Interviewer: The starting design is a nanobody against a bacterial HigA family addiction module antidote protein.

The target sequence is: MKKQFKNTYEPNSISPPGNTLAELLEEIGMSQKDFAKRCELPEKTINEVIEAKFSISPEIALQFQRVLGTPAEFWNSREFRYREYLACKKENEMLQKEKNCKK

The starting nanobody is: QVQLQESGGGLVQPGGSLRLSCAASGSVSSIYFMGWYRQDPGKGRELVALIFRRGLTDYAGSVKGRFTISRDNAKNTVYLEMSSLKPEDTAVYYCNAGLLLSPDEHEGFWGQGTQVTVSS

The predicted pose of the binder on its target:
Amino acid sequence: MKKQFKNTYEPNSISPPGNTLAELLEEIGMSQKDFAKRCELPEKTINEVIEAKFSISPEIALQFQRVLGTPAEFWNSREFRYREYLACKKENEMLQKEKNCKK
Amino acid sequence: QVQLQESGGGLVQPGGSLRLSCAASGSVSSIYFMGWYRQDPGKGRELVALIFRRGLTDYAGSVKGRFTISRDNAKNTVYLEMSSLKPEDTAVYYCNAGLLLSPDEHEGFWGQGTQVTVSS
């Protein structure tokens, strides 16, 4: 039961790939603990990916592909775009510029 | 079991458009994503576009802005609308579906492929 974990939605932001992972696990009815076991990863790692506290490495993307069938390229691309968006947003805040980060 | 049938490929001039279709049959209620890959001879397959059951879409950078993936749930059919086609888009295009069979099972299925050729 993960009703306390919320997908953060901001209309003018890009969502982390962990939101998509949480949605897929809910849809297939697989717990984070069971998913972590199948991926051969610590449950803490999965929890932190979902909370956007841990990056999806290329190796993790392949493990997600093996367990869920979703392409590793999807995970890699989404992680890169999320990190690029965060970097751009942080730079705008430092420079007090209007937001012009790509979504 | 799911069967996937692609159609809509063909020969088109640069700058042209094509619409690919992928009709799914069988256990279609179990599909939780569908997508398109393409493959040049001698190279690995490249992911082109994905669409998830809940509507999220994603695209390869090389096709973003030119290709659109969409779904007609009533027909269990996914489309790839390709515009501003370039010679480098020439490839065999494969439909793919990921299935949700149970909490402990998933399967992936592929179509036979449809040729897209962009040439003068």
């Amino acid at each position: 039961m993960k009703k306390q974990f919320k997908n953060t939605y901001e209309p003018n932001s890009i969502s982390p790939p962990g939101n998509t992972l949480a949605e897929l696990l809910e849809e297939i009815g697989m717990s984070q603990k069971d998913f972590a076991k199948r991926c051969e990863l610590p449950e803490k790692t999965i929890n932190e990916v979902i909370e956007a506290k841990f990056s999806i490495s290329p190796e993790i993307a392949l493990q997600f592909q093996r367990v869920l069938g979703t392409p590793a390229e999807f995970w890699n691309s989404r992680e890169f775009r999320y990190r690029e968006y965060l970097a751009c947003k942080k730079e705008n805040e430092m420079l007090q510029k209007e937001k012009n980060c790509k979504k | 079991q799911v069967q996937l049938q692609e159609s809509g490929g063909g020969l088109v001039q640069p700058g042209g458009s094509l619409r690919l279709s992928c009709a799914a049959s069988g256990s279609v209620s179990s599909i939780y994503f569908m997508g398109w890959y393409r493959q040049d001879p001698g190279k690995g397959r490249e992911l082109v576009a994905l669409i998830f059951r809940r509507g999220l879409t994603d695209y390869a950078g090389s096709v973003k802005g030119r290709f659109t993936i969409s779904r007609d749930n009533a027909k269990n059919t996914v489309y790839l609308e390709m515009s501003s086609l370039k010679p480098e888009d020439t490839a065999v295009y494969y439909c793919n579906a990921g299935l949700l069979l149970s909490p402990d099972e998933h399967e992936g299925f592929w179509g036979q492929g449809t040729q897209v050729t962009v040439s003068s």

With each chain numbered sequentially, not by an antibody scheme, how does it sit?

Designer: Binder residues Phe33, Leu47, Leu50, Phe52 and Leu56 cover a largely hydrophobic target patch around Leu24, Pro71 and Phe74. CDR3 reaches the target's Ile28, Arg38 and Leu68. All structures and binding effects here are model predictions, so experiments might disagree. Each round is compared with the reference, the best design so far.

Interviewer: In CDR3, His106 rests against the target's Leu68 and Gly69. In which direction does His106Trp push predicted binding?

Designer: Sharply downward, and no reliable pose emerges. Tryptophan may be too bulky so near the target's backbone.

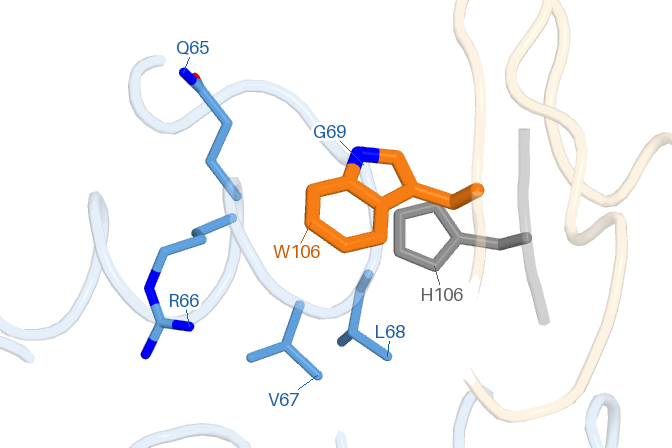
His106Trp near target Leu68 and Gly69, with the old side chain gray, the new one orange and target residues blue. Dashes in these pictures mark polar contacts in a single prediction; the text counts only contacts that most of the models share.

Interviewer: Phe52 in CDR2 touches the target's Leu24, Thr70 and Phe74, and Leu100 in CDR3 touches its Ile28. How does Phe52Asn with Leu100Val compare in predicted affinity?

Designer: It falls far short of the reference, and its placement is uncertain. Both swaps remove hydrophobic surface, but their effects can't be separated.

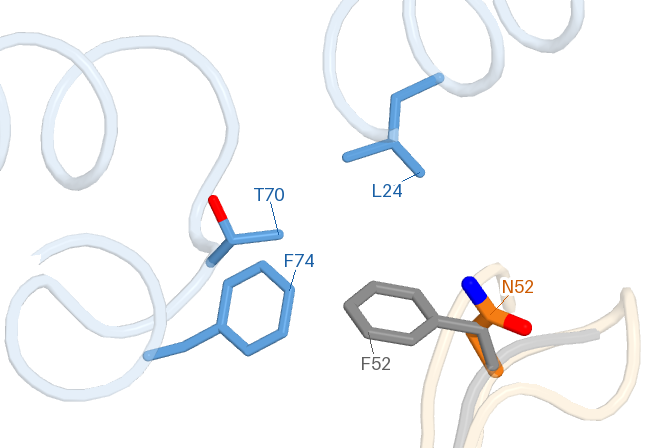
Phe52Asn, laid onto the earlier pose, with target Leu24, Thr70 and Phe74.

Interviewer: Asp58 in CDR2 meets the target's Phe74 and Arg78 and forms a salt bridge with its Arg81. What happens with Asp58Phe?

Designer: Predicted affinity rises, making this the reference. The ring lies against the target's Phe74 and Ser77, and covering that surface probably outweighs the lost bridge. Elsewhere, binder Asp104 lets go of target Arg38, and binder His106 of target Leu68.

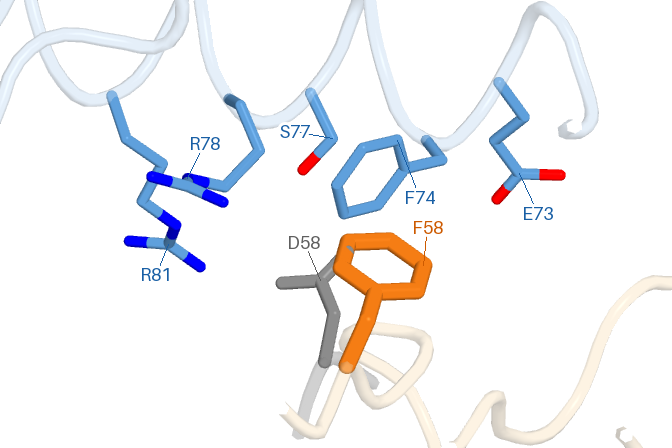
Asp58Phe with target Phe74, Ser77, Arg78 and Arg81.

Interviewer: In CDR3, Leu100 touches the target's Ile28, while Asp104 now has no steady partner. Leu100Arg with Asp104Tyr: gain, loss, or wash?

Designer: A predicted gain, and both are carried forward. Arg100 lies along the target's Ile28 and Leu68, hydrogen bonding to the latter's backbone. Tyr104 meets the target's Met30 and Arg38 and hydrogen bonds to its Asp34. Binder His106 and Lys64 also gain hydrogen bonds to the target's backbone. CDR3 seems better anchored, though neither swap can take sole credit.

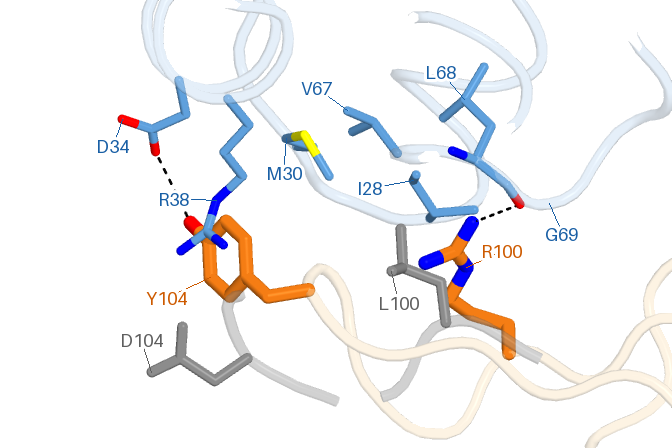
Leu100Arg and Asp104Tyr with target Ile28, Met30, Asp34, Arg38 and Leu68.

Interviewer: Arg54 in CDR2 leans on the target's Glu27. Up, down, or flat after Arg54Tyr?

Designer: Far down, in the prediction. Tyrosine touches the target's Leu24 instead, and binder Phe33 loses target Pro71. A positive charge likely suits this acidic stretch of helix better than a ring does.

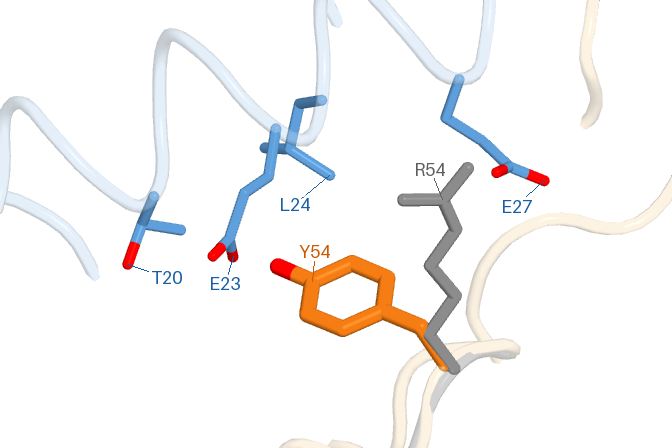
Arg54Tyr with target Glu23, Leu24 and Glu27.

Interviewer: Tyr32 in CDR1 now only grazes the target's Leu68 and Thr70. Does Tyr32Met make this a better binder?

Designer: Yes, the prediction says so, and it becomes the reference. Methionine settles against the target's Glu27 and Ile28, perhaps because a flexible chain fits where the ring can't. Binder Phe58 also picks up target Arg78 and Arg81, although binder Arg100 lies less closely against target Leu68.

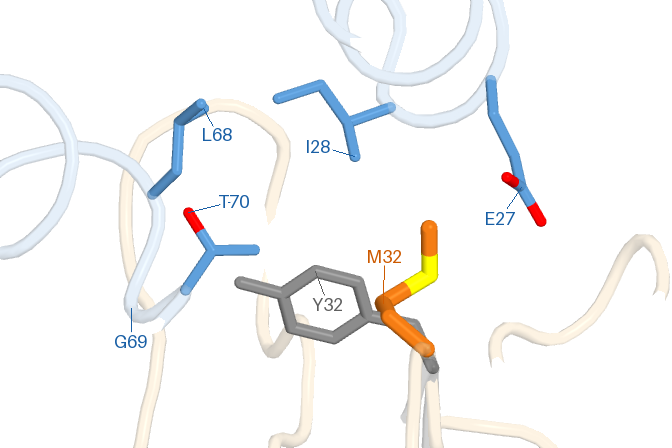
Tyr32Met with target Glu27, Ile28, Leu68 and Thr70.

Interviewer: Met32 touches the target's Glu27 and Ile28, and Tyr59 in CDR2 makes a backbone hydrogen bond to its Arg81. Which way do Met32Lys and Tyr59Lys together push binding?

Designer: Steeply downward, as modelled. Lys32 merely brushes those partners, Lys59 holds no steady contact, and binder Phe58 loses target Arg81. Charge beside the target's hydrophobic Ile28 or positive Arg81 could be responsible.

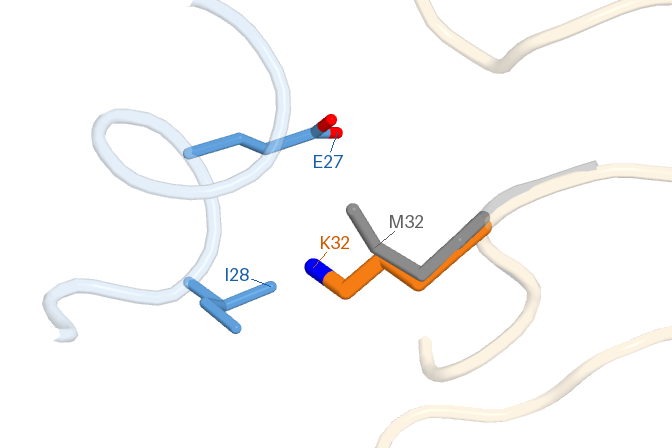
Met32Lys with target Glu27 and Ile28.

Interviewer: Leu56 in CDR2 sits against the target's Thr20 and Phe74. How does Leu56Val compare with the reference?

Designer: Its predicted affinity falls short. Valine only skims those residues, and binder Phe58 and Tyr59 lose target Arg81. The shorter side chain probably lacks the reach.

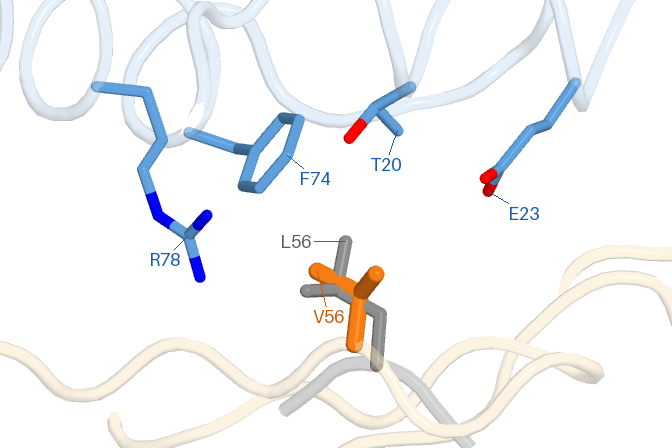
Leu56Val with target Thr20, Glu23, Phe74 and Arg78.

Interviewer: Back to Met32, beside the target's Glu27 and Ile28. What happens to affinity with Met32Leu?

Designer: It is predicted to hold about steady, so methionine stays. Leucine keeps both contacts and adds the target's Leu24. Either medium-sized hydrophobic side chain seems to serve.

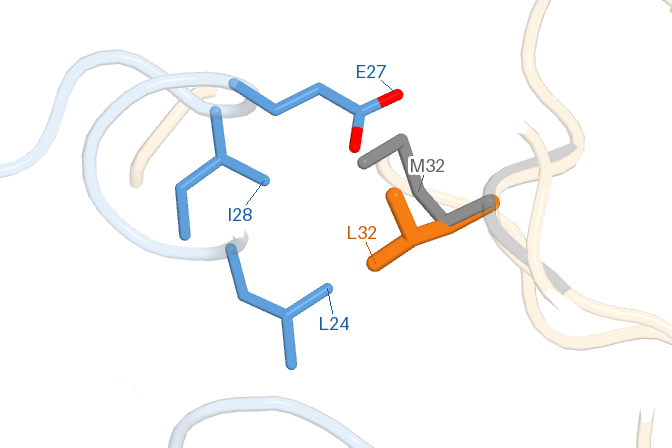
Met32Leu with target Leu24, Glu27 and Ile28.

Interviewer: Leu50 in CDR2 touches the target's Pro71 and Phe74. Is Leu50Tyr a gain, a loss, or a wash?

Designer: A large predicted loss. Tyrosine keeps only Pro71, while binder Leu56 loses target Phe74 and binder Phe58 loses target Arg78 and Arg81. The larger ring may wedge the surfaces apart.

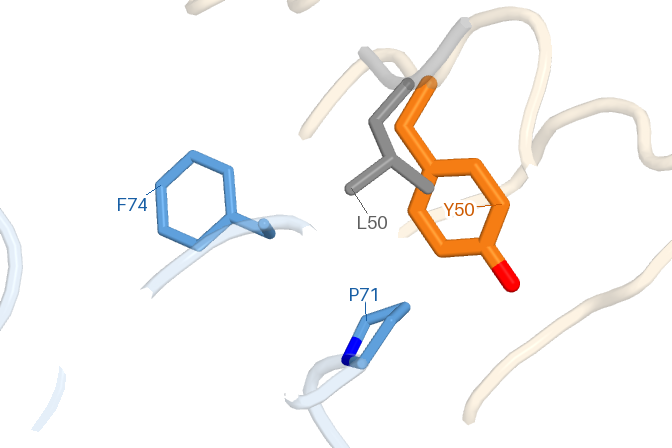
Leu50Tyr with target Pro71 and Phe74.

Interviewer: Met32 meets the target's Glu27 and Ile28, while Arg100 touches that Ile28 and hydrogen bonds to the backbone of target Leu68. Up, down, or flat after Met32Leu with Arg100Ile?

Designer: Down, by prediction. Ile100 touches the target's Ile28 and Leu68 without the hydrogen bond, Leu32 keeps only Ile28, and binder Arg53 loses its salt bridge to target Glu27. Since Met32Leu alone is about neutral, Arg100Ile is the likelier cause.

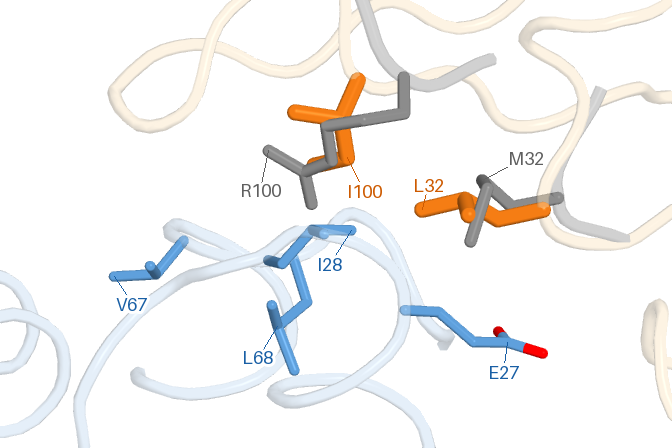
Arg100Ile and Met32Leu with target Glu27, Ile28 and Leu68.

Interviewer: Arg53 in CDR2 makes that bridge to the target's Glu27, and Pro103 in CDR3 lightly brushes its Ile28, Gly29 and Met30. Do Arg53Gly and Pro103Gly together make a better binder?

Designer: No, a much worse one in the prediction. Gly53 has no lasting contact, and Gly103 just grazes the target's Arg38. A new bridge from binder Glu105 to target Arg66 doesn't compensate. The lost arginine, floppier loops, or both could explain it.

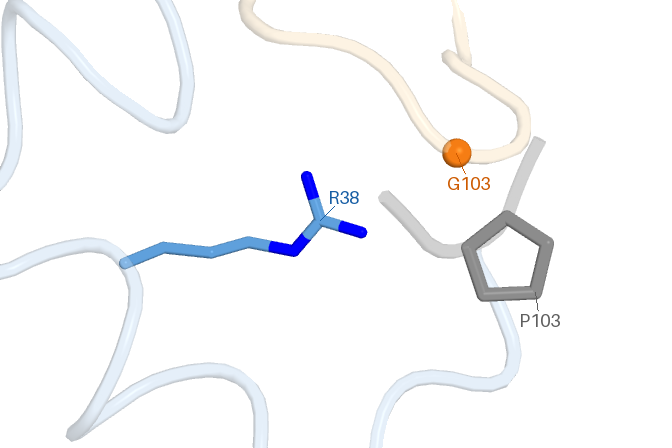
Pro103Gly near target Arg38, with the old binder laid onto the new pose.

Interviewer: Phe58 now spans the target's Phe74, Ser77, Arg78 and Arg81. In which direction does Phe58Glu push binding?

Designer: Strongly downward, as computed. Glutamate touches the target's Phe74 and Arg78 and bridges to its Arg81, but binder Tyr59 and Lys64 lose their hydrogen bonds. As with the original aspartate, charge pairing seems worth less here than a broad ring.

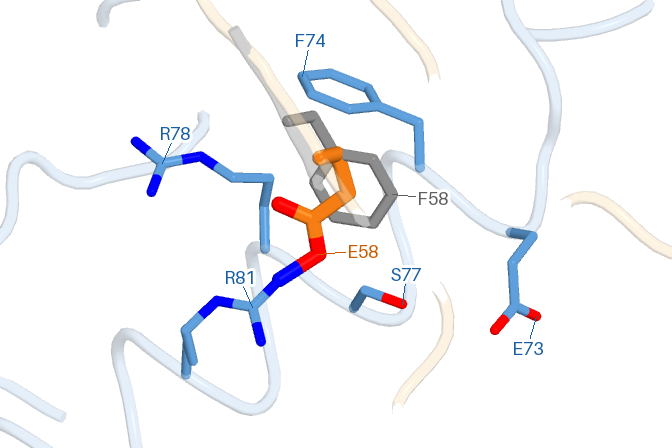
Phe58Glu with target Phe74, Ser77, Arg78 and Arg81.

Interviewer: Pro103 has only glancing contact with the target's Ile28, Gly29 and Met30. How does Pro103Ile compare?

Designer: It trails the reference in predicted affinity. Isoleucine gains firmer contact with the target's Ile28, but binder Met32, Phe33 and Leu47 lose target Glu27, Pro71 and Phe74, respectively. Proline's rigidity may help set the loop's shape.

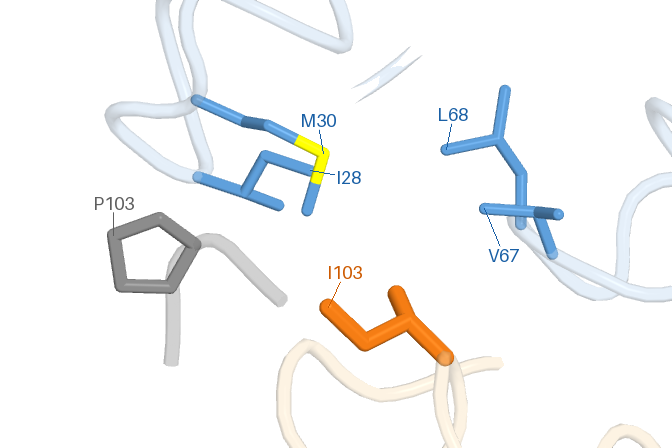
Pro103Ile near target Ile28 and Met30, with the old binder laid onto the new pose.

Interviewer: Take Phe58 again, lying along the target's helix from Phe74 to Arg81. What happens with Phe58Ile?

Designer: Predicted affinity falls steeply, with no dependable pose to inspect. Hydrophobicity alone apparently isn't enough, and the flat aromatic shape may be what matters.

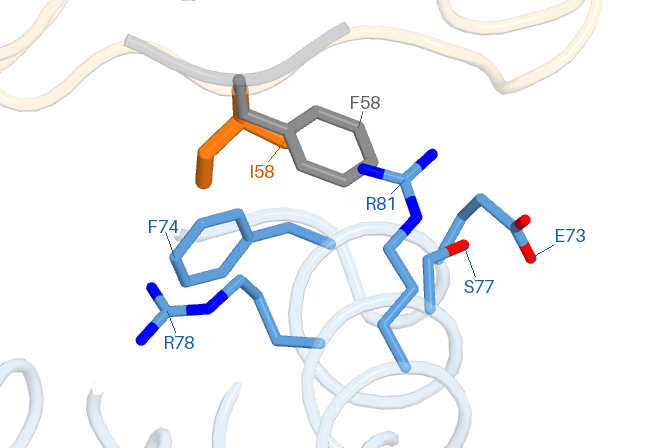
Phe58Ile, laid onto the earlier pose, with target Phe74, Ser77, Arg78 and Arg81.

Interviewer: Pro103 skims the target around Gly29, while Tyr104 touches its Met30 and Arg38 and hydrogen bonds to its Asp34. Pro103Trp with Tyr104His: gain, loss, or wash?

Designer: A predicted loss. Both newcomers graze the target's Arg38, His104 also brushes its Arg66, and the Asp34 bond disappears. Histidine may be too short, or the loop may shift without proline.

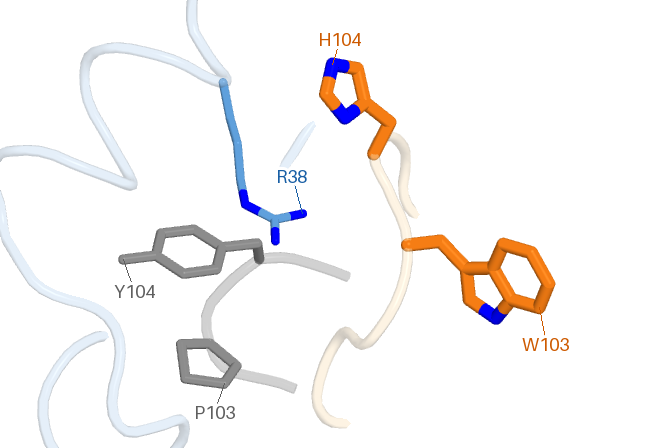
Pro103Trp and Tyr104His near target Arg38, with the old binder laid onto the new pose.

Interviewer: Arg100 touches the target's Ile28 and bonds to the backbone of its Leu68. Up, down, or flat after Arg100Tyr?

Designer: Predicted binding is down. Tyrosine touches both residues and even keeps the hydrogen bond, so its own contacts don't explain the drop. Binder Phe33 loses target Pro71 and binder His106 loses target Gly69. Arginine's charge or flexibility may matter beyond that bond.

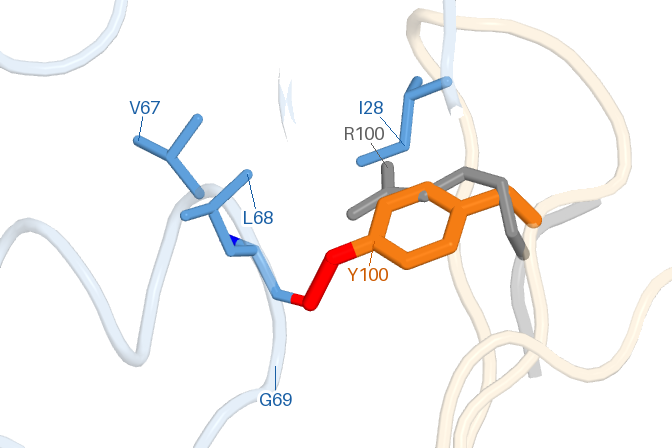
Arg100Tyr with target Ile28, Leu68 and Gly69.

Interviewer: Phe52 rests on the target's Leu24, Thr70 and Phe74. Does Phe52Leu make a better binder?

Designer: No, it is predicted to be worse. Leucine makes only faint contact with the target's Thr20, Thr70 and Phe74, and binder Leu47 and Phe58 lose contacts too. The full ring is probably needed to fill this space.

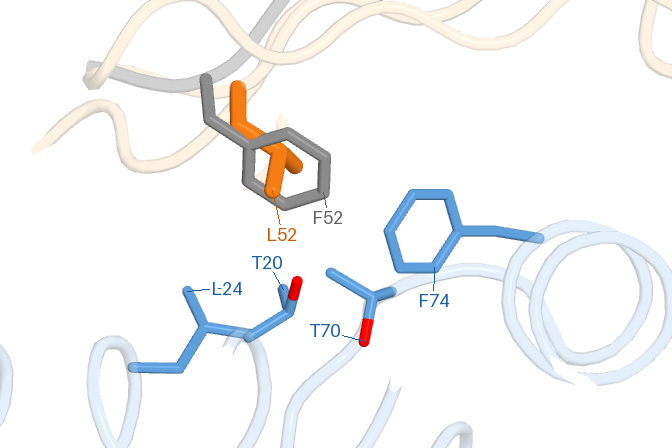
Phe52Leu with target Thr20, Leu24, Thr70 and Phe74.

Interviewer: Which design comes out best overall?

Designer: The one carrying Tyr32Met, Asp58Phe, Leu100Arg and Asp104Tyr. It is predicted to bind far better than the start, with a confidently modelled interface.

Its sequence is: QVQLQESGGGLVQPGGSLRLSCAASGSVSSIMFMGWYRQDPGKGRELVALIFRRGLTFYAGSVKGRFTISRDNAKNTVYLEMSSLKPEDTAVYYCNAGLRLSPYEHEGFWGQGTQVTVSS

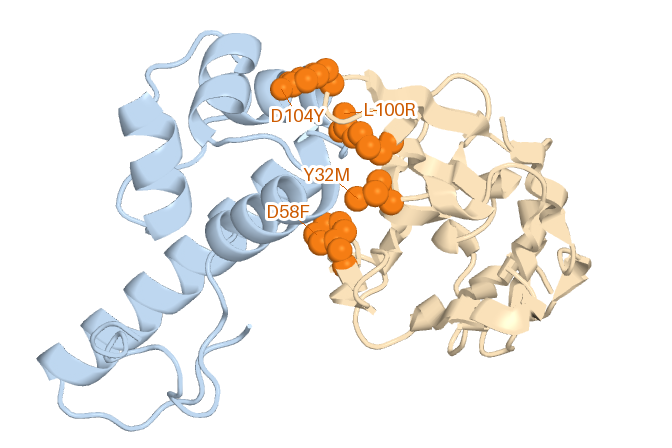
The whole final complex, with the target pale blue, the binder pale orange and side chains that differ from the start as orange spheres.

Interviewer: What does this target want from a binder?

Designer: The predictions favor a closely fitted hydrophobic core around the target's Pro71 and Phe74: phenylalanine at binder positions 52 and 58 and leucine at 50 and 56, supported by Phe33 and Leu47. Beside the target's Glu27, they favor keeping binder Arg53 and Arg54, with methionine or leucine at 32 reaching target Ile28.

In CDR3, they favor arginine at 100 and histidine at 106 against the target's backbone from Arg66 to Gly69, proline at 103, and tyrosine at 104 reaching target Asp34. The support for Arg53 and Tyr104 comes only from paired swaps.

They argue against large rings at binder positions 50 and 106, smaller side chains at 52 and 56, and trading the ring at 58 for an acid or isoleucine. A new contact or salt bridge can still accompany weaker predicted binding, so watch what the rest of the interface gives up.